User: The target is NAC domain-containing protein 68 from Fagales, possibly just one domain of it.

Target sequence: MQPAVPRGYRFRPTAEELITHYLLKKVRGEELPWGGIHECDLYGEKNPWKICEAYDHDEDKFYFFTNLKKLKTQNRIARSAGCGTWQGNNIGDNIYDKSGKHVIGLNKLFSFKVKDGSRMEKSGWIMHEFSLAGVSLVGEREKSNKLVLCVLQRRGSEFRYQ

Starting minibinder sequence: QRRRSAEEEREEEEFRRQLRSKMNQLKKEEDRVSNQLLDLLDSEDSSGGDSSSSTEDKIDELYEKLDEIEEEYEELLAELAEDEAKREERQ

Reply: All structures and binding effects discussed here are predicted by computation, not measured in a laboratory.

User: In the binder's second helix, Glu74 rests against target Leu106 and forms a salt bridge with target Lys108. What does Glu74 to Phe do?

Reply: It is predicted to be strongly deleterious, and no reliable bound arrangement emerges. Phenylalanine cannot pair with the lysine's charge, and its ring may crowd the site. The starting design remains the incumbent, the best so far.

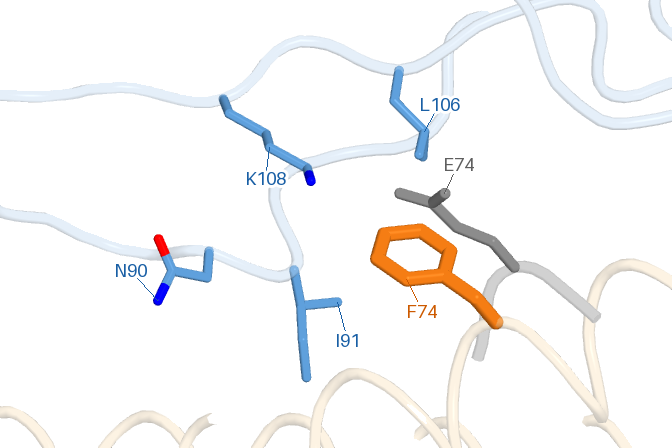
Binder Glu74 to Phe near target Leu106 and Lys108, with the old side chain gray, the new one orange and target residues blue. The close-ups each come from a single predicted structure, whose polar contacts are dashed; the discussion ignores those that don't recur across predictions.

User: Binder Ala78, one turn along, only grazes target Arg141. How does Ala78 to Val fare?

Reply: This mutation is expected to enhance affinity. Valine reaches target Leu137, and binder Glu82 now leans on target Val138. The larger side chain probably buries hydrophobic surface that alanine leaves uncovered. This variant becomes the incumbent.

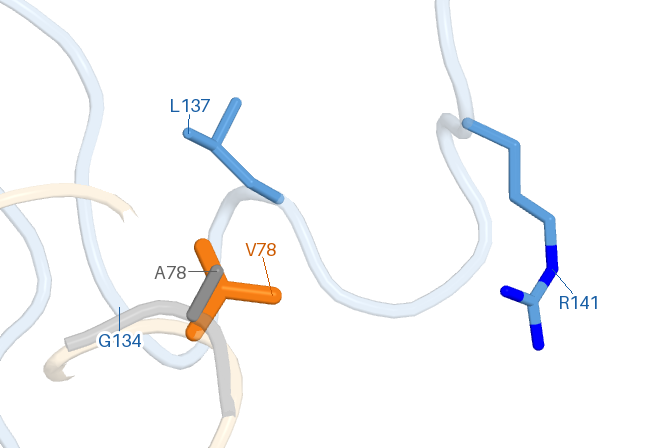
Binder Ala78 to Val beside target Leu137 and Arg141.

User: In the binder's first helix, Asp45 brushes target Arg119. What about Asp45 to Asn?

Reply: The predicted effect is neutral. Asparagine settles against Arg119, but the closer contact brings no evident advantage, so Asp45 stays.

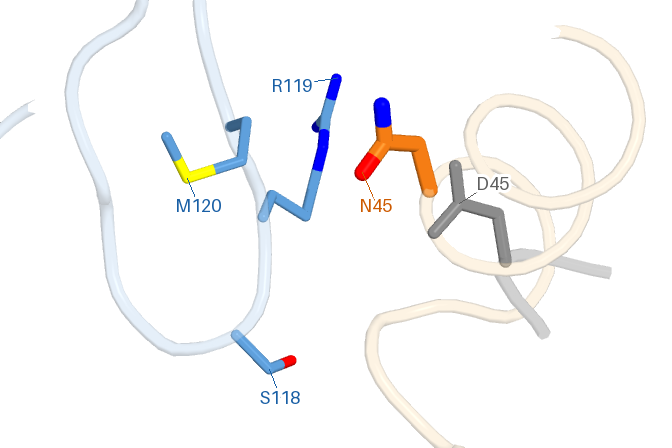
Binder Asp45 to Asn near target Arg119 and Met120.

User: Next, Asp60 to Glu comes with Glu82 to Met, both in the second helix. Asp60 has no lasting target contact, while Glu82 lies against target Val138.

Reply: By the model, this variant is about as likely to bind as the incumbent. Glu60 reaches target Arg76 to form a salt bridge, and Met82 keeps the Val138 contact. An exposed salt bridge may gain little because water competes for both charges, though the mutations could also offset each other. Neither is kept.

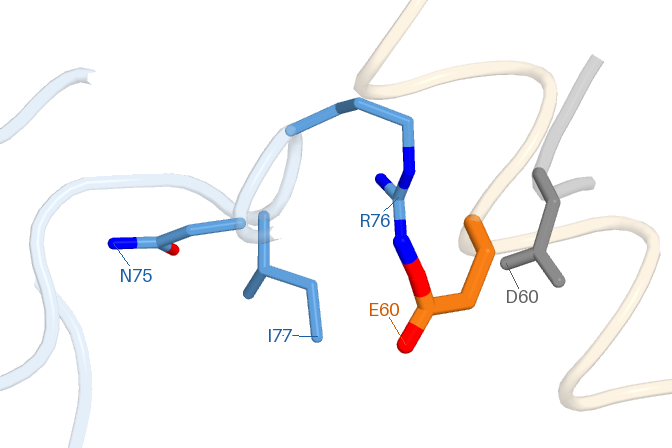
Binder Asp60 to Glu beside target Arg76.

User: Binder Lys27, in the first helix, sits against target Ile91. What follows from Lys27 to Glu?

Reply: A large loss of affinity is expected, and the model cannot place the binder with confidence. Lysine's long hydrocarbon stem may cover the isoleucine better than glutamate can. Reversing the charge might also disturb an already acidic binder. Lys27 is retained.

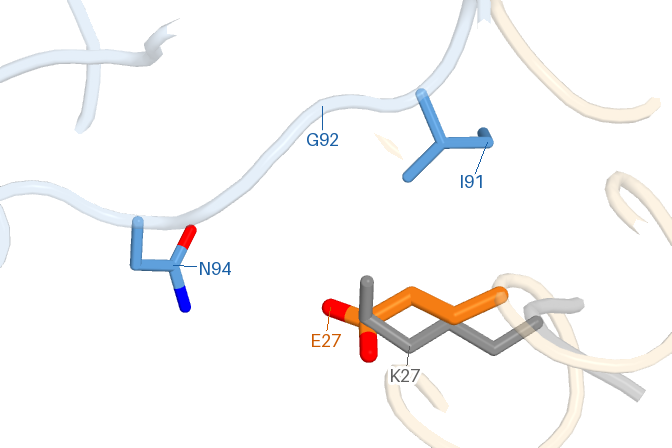
Binder Lys27 to Glu near target Ile91.

User: What about Leu66 to Val with Ala81 to Phe? Binder Leu66 hardly meets target Asn90, and Ala81 nestles against target Gly134 and Val135.

Reply: The pair makes the binder far less likely to bind, by the model, and leaves no dependable complex. A ring may not fit where alanine approaches the target so closely, or valine may weaken the helix. The two effects cannot be separated, and both mutations are dropped.

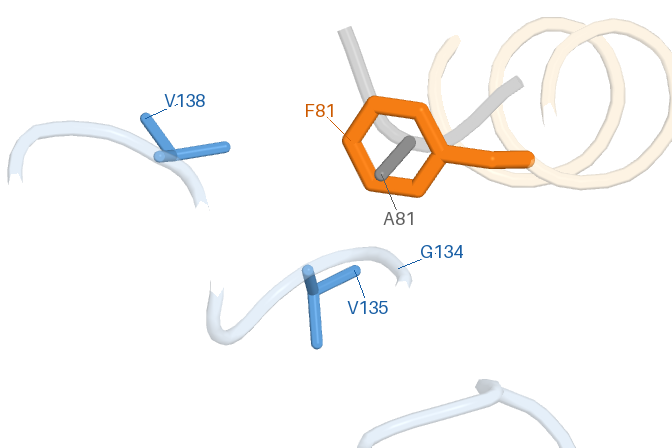
Binder Ala81 to Phe facing target Gly134 and Val135.

User: Binder Leu77 lies across target Val103 and Leu106. How does Leu77 to Phe compare?

Reply: It is expected to reduce affinity sharply, with no convincing docked structure. Both side chains are hydrophobic, so the likely problem is fit: a broad, rigid ring may not sit where branched leucine does. Leu77 stays.

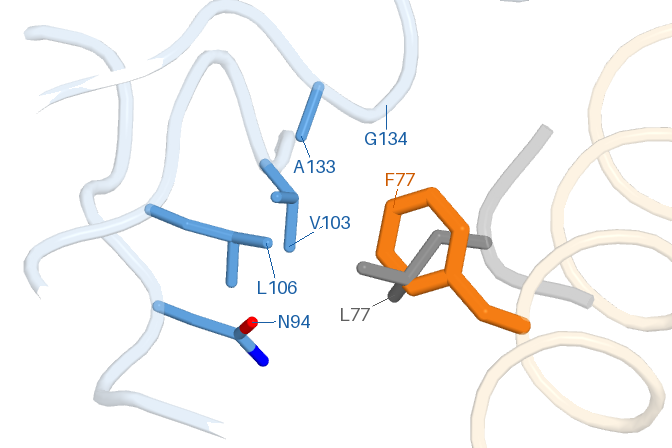
Binder Leu77 to Phe near target Val103 and Leu106.

User: Binder Glu70 forms salt bridges with target Arg79 and Lys108, and both touches and hydrogen-bonds to target Asn90. What happens with Glu70 to Ser?

Reply: The mutation is predicted to be beneficial. Serine gives up the salt bridges but sits against Asn90, hydrogen-bonding to its backbone and to Lys108. A small polar group may fit this spot with less crowding and a lower cost of shedding water. The incumbent now carries Ser70 and Val78.

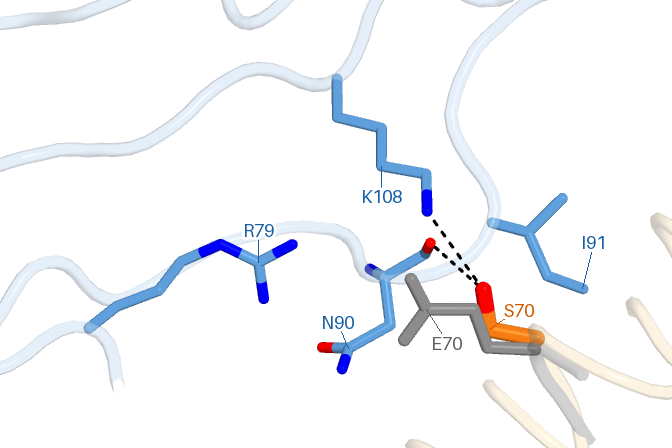
Binder Glu70 to Ser among target Arg79, Asn90 and Lys108.

User: In this incumbent, binder Asp45 rests on target Arg119. What does Asp45 to Asn do here?

Reply: Expected affinity is essentially unchanged. Asparagine keeps that contact, and binder Asp67 picks up one with target Ile77. The negative charge at position 45 seems dispensable, but the mutation is not adopted.

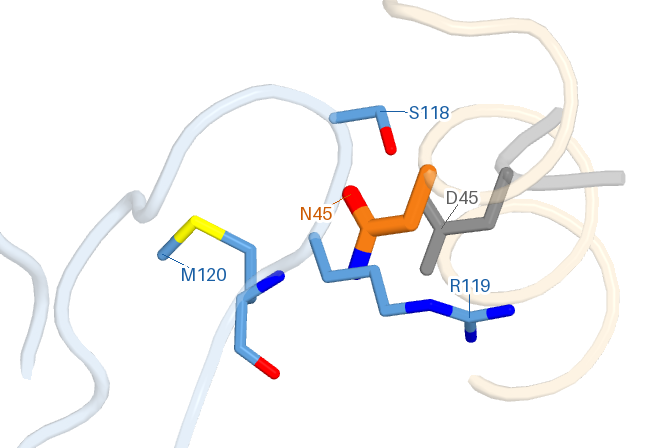
Binder Asp45 to Asn alongside target Arg119.

User: Binder Tyr63, in the second helix, leans on target Arg76. And Tyr63 to Glu?

Reply: The model makes it neither more nor less likely to bind. Glutamate still lies against Arg76 and adds a salt bridge, perhaps trading the ring's contact for an attraction of similar worth. Tyr63 remains.

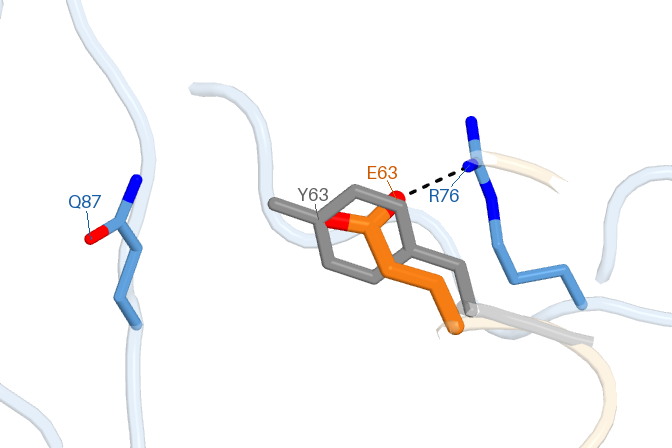
Binder Tyr63 to Glu next to target Arg76.

User: Another variant combines Tyr63 to Met with Val78 to Tyr. Tyr63 touches target Arg76, and Val78 now touches target Leu137 and Arg141.

Reply: Together they are predicted to be neutral. Both new side chains keep the same partners. Binder Glu68 and Glu71 gain contact with target Asn75, while binder Glu82 loses target Val138. Position 78 apparently has room for a ring, but the incumbent stands.

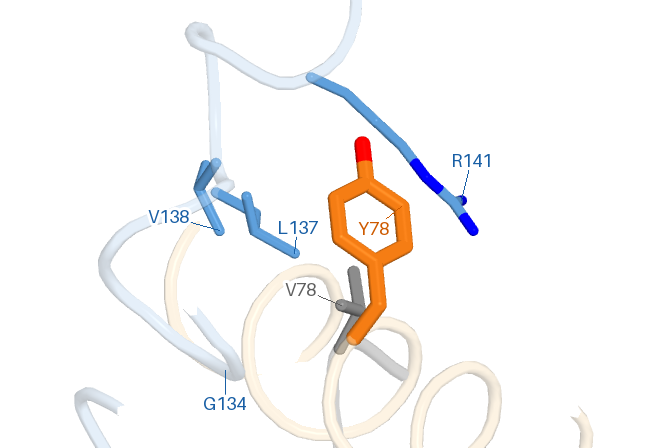
Binder Val78 to Tyr near target Leu137 and Arg141.

User: What of Asp57 to Gln with Asp67 to Glu? Binder Asp57 makes no persistent target contact. Asp67 rests on target Arg76 and hydrogen-bonds to target Asn90 and the backbone of target Ile77.

Reply: Little change in affinity is expected. Gln57 also stays clear of the target. Glu67 loses those hydrogen bonds and lies against Asn75 and Arg76, while binder Glu71 gains a hydrogen bond to Asn75. The losses and gains may balance, and neither mutation is carried forward.

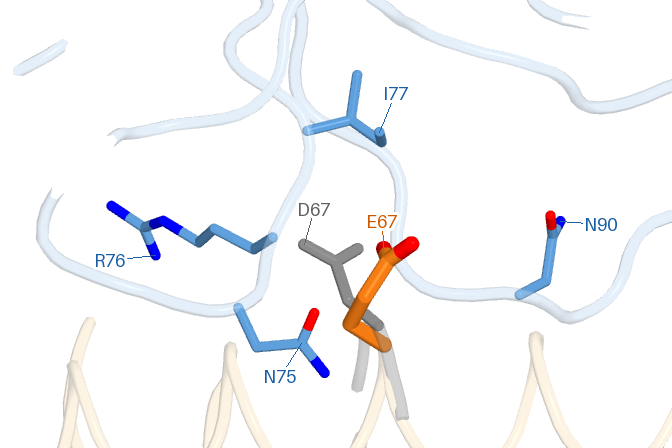
Binder Asp67 to Glu near target Asn75, Arg76, Ile77 and Asn90.

User: Binder Ile69 and Tyr73 both press on target Ile91, and Tyr73 hydrogen-bonds to target Asn94. How do Ile69 to Leu and Tyr73 to Gly fare together?

Reply: The prediction is heavily deleterious. Neither new residue holds a target contact. Binder Glu30 also loses its hydrogen bonds to the backbone of target Asn90 and Ile91, and binder Leu77 slips off target Leu106. Glycine is the likelier culprit, since it removes the ring and loosens helices, but leucine may contribute. Both are discarded.

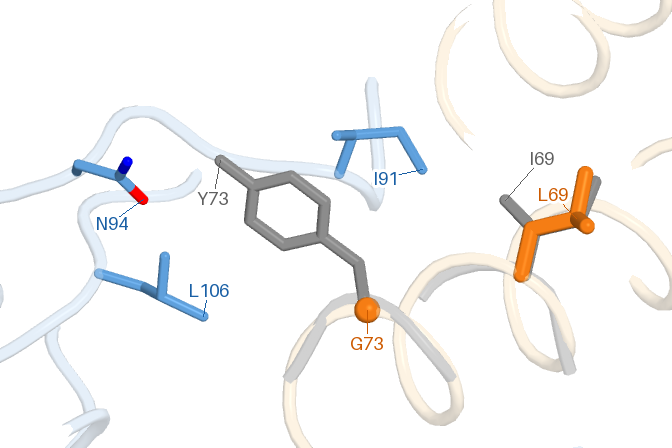
Binder Tyr73 to Gly and Ile69 to Leu around target Ile91 and Asn94.

User: What about Asp67 to Glu alone, given the aspartate's contacts with target Arg76, Ile77 and Asn90?

Reply: On its own it is predicted to be neutral. Glutamate lies along target Asn75, Arg76 and Ile77 without the old hydrogen bonds, and binder Glu71 again bonds to Asn75. This loop seems to accept either acid, and Asp67 stays.

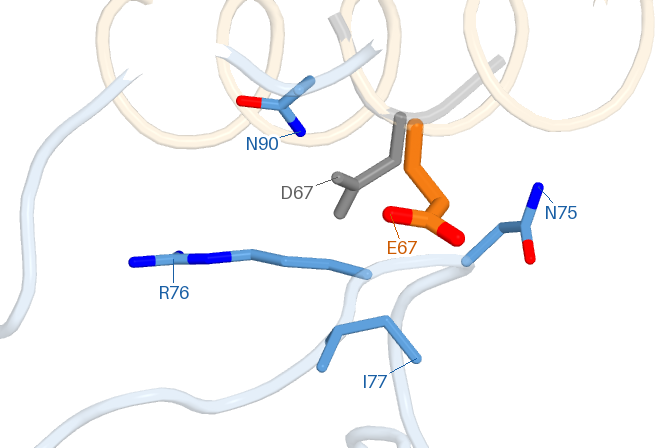
Binder Asp67 to Glu along target Asn75, Arg76 and Ile77.

User: Binder Glu82 touches target Val138 and forms a salt bridge with target Arg141. What does Glu82 to Ile bring?

Reply: No real shift in affinity is expected. Isoleucine keeps the Val138 contact without the salt bridge. Elsewhere, binder Glu88 gains a hydrogen bond to target His102, and binder Ser70 loses its bond to target Lys108. As the methionine variant suggested, position 82 seems not to need a charge. The incumbent is unchanged.

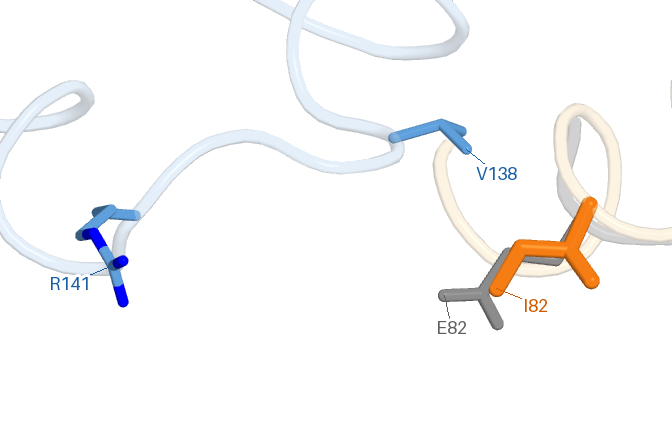
Binder Glu82 to Ile beside target Val138 and Arg141.

User: Now Leu26 to Ile is paired with Leu77 to Gly. Binder Leu26 just skims target Ile91, while Leu77 covers target Val103 and Leu106.

Reply: This variant is much less likely to bind, by the model. Ile26 still only skims Ile91, and Gly77 leaves both hydrophobic partners, scarcely reaching target Gly134. Binder Lys27 gains a hydrogen bond to the backbone of target Gly92. The missing leucine at 77 is the probable cause, although the pairing prevents certainty. Neither mutation survives.

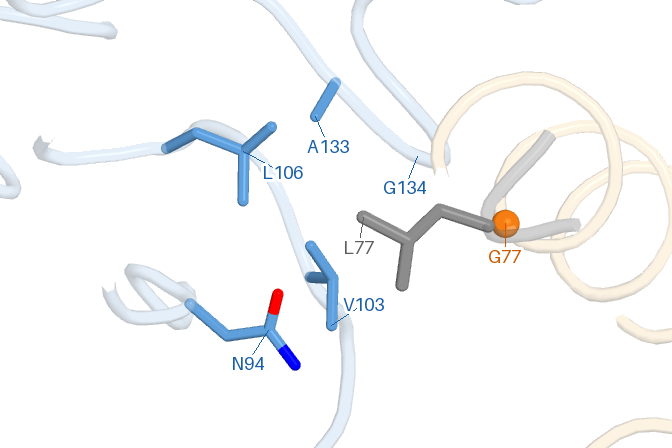
Binder Leu77 to Gly near target Val103, Leu106 and Gly134.

User: How about Glu30 to Phe with Ala85 to Leu? Glu30, in the first helix, touches target Ile91 and hydrogen-bonds to the backbone there and at Asn90. Ala85, in the second, has no consistent target contact.

Reply: The combination is expected to enhance affinity. Phe30 lies on Asn90 and Ile91, and Leu85 reaches target Val135 and Val138. Binder Asp45 and Glu88 gain hydrogen bonds to the target's Met120 backbone and His102, respectively, and binder Asp67 meets target Ile77. Binder Ile69 loses Ile91, and binder Ser70 its bond to target Lys108. Added hydrophobic burial plausibly explains the gain, though neither mutation can be credited alone. Both join the incumbent.

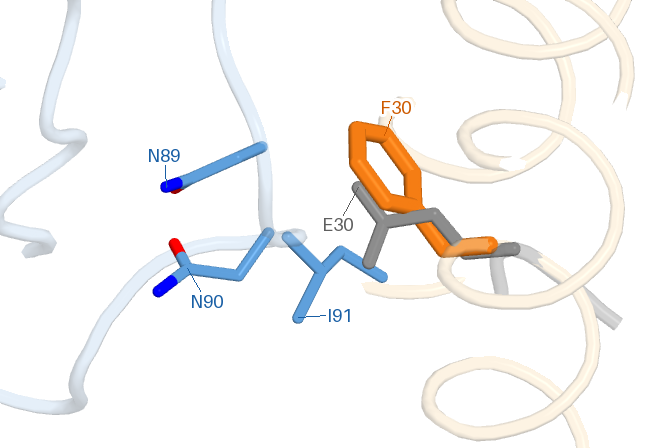
Binder Glu30 to Phe against target Asn90 and Ile91.

User: Binder Asp45 now rests on target Arg119 and hydrogen-bonds to the backbone of target Met120. What does Asp45 to Asn do in this setting?

Reply: Once more the prediction is neutral. Asparagine preserves both interactions, so neither appears to require a charge, while binder Asp67 loses its packing against target Ile77. Asp45 is kept.

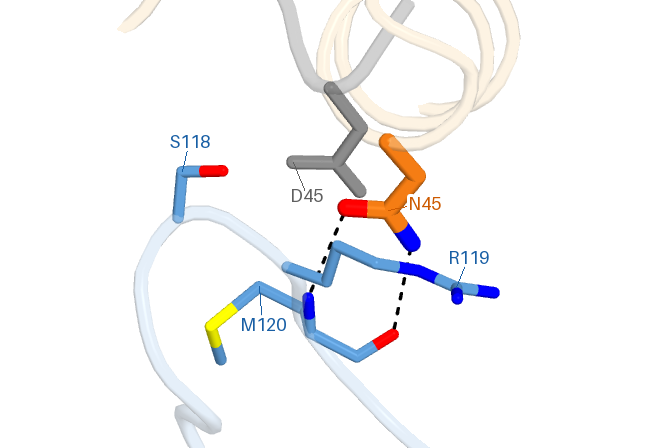
Binder Asp45 to Asn beside target Arg119 and Met120.

User: Which design is best overall?

Reply: The one carrying Glu30 to Phe, Glu70 to Ser, Ala78 to Val and Ala85 to Leu. By the model, it is far more likely to bind than the starting design, and its interface is predicted with confidence.

Final sequence: QRRRSAEEEREEEEFRRQLRSKMNQLKKEFDRVSNQLLDLLDSEDSSGGDSSSSTEDKIDELYEKLDEISEEYEELLVELAEDELKREERQ

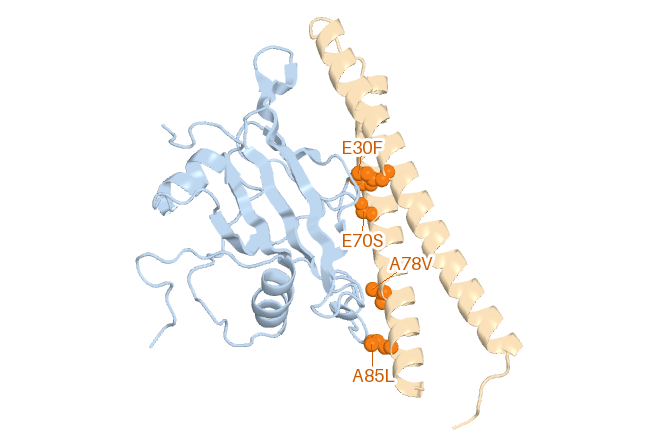
The final complex, with the target pale blue, the binder pale orange and side chains that differ from the start as orange spheres.

User: What does this target want from a binder?

Reply: The predictions favor well-fitted hydrophobic contact, mostly from the binder's second helix. Leu77 covers target Val103 and Leu106, Val78 meets target Leu137, and small Ala81 sits close to target Gly134 and Val135. Around target Ile91 they favor Lys27 and Tyr73, whose hydroxyl can also bond to target Asn94. Phe30 on Ile91 and Leu85 on target Val135 and Val138 are favored as a pair.

Among polar positions, the model prefers Glu74 opposite target Lys108 and a small serine at 70 near target Asn90. Binder positions 45, 60, 63, 67 and 82 tolerate the substitutions tried, and the added salt bridges to target Arg76 bring no predicted gain.

The predictions argue against phenylalanine at binder position 74 or 77 and glutamate at 27. On the weaker evidence of paired mutations, they also disfavor glycine at 73 or 77 and a bulky ring at 81.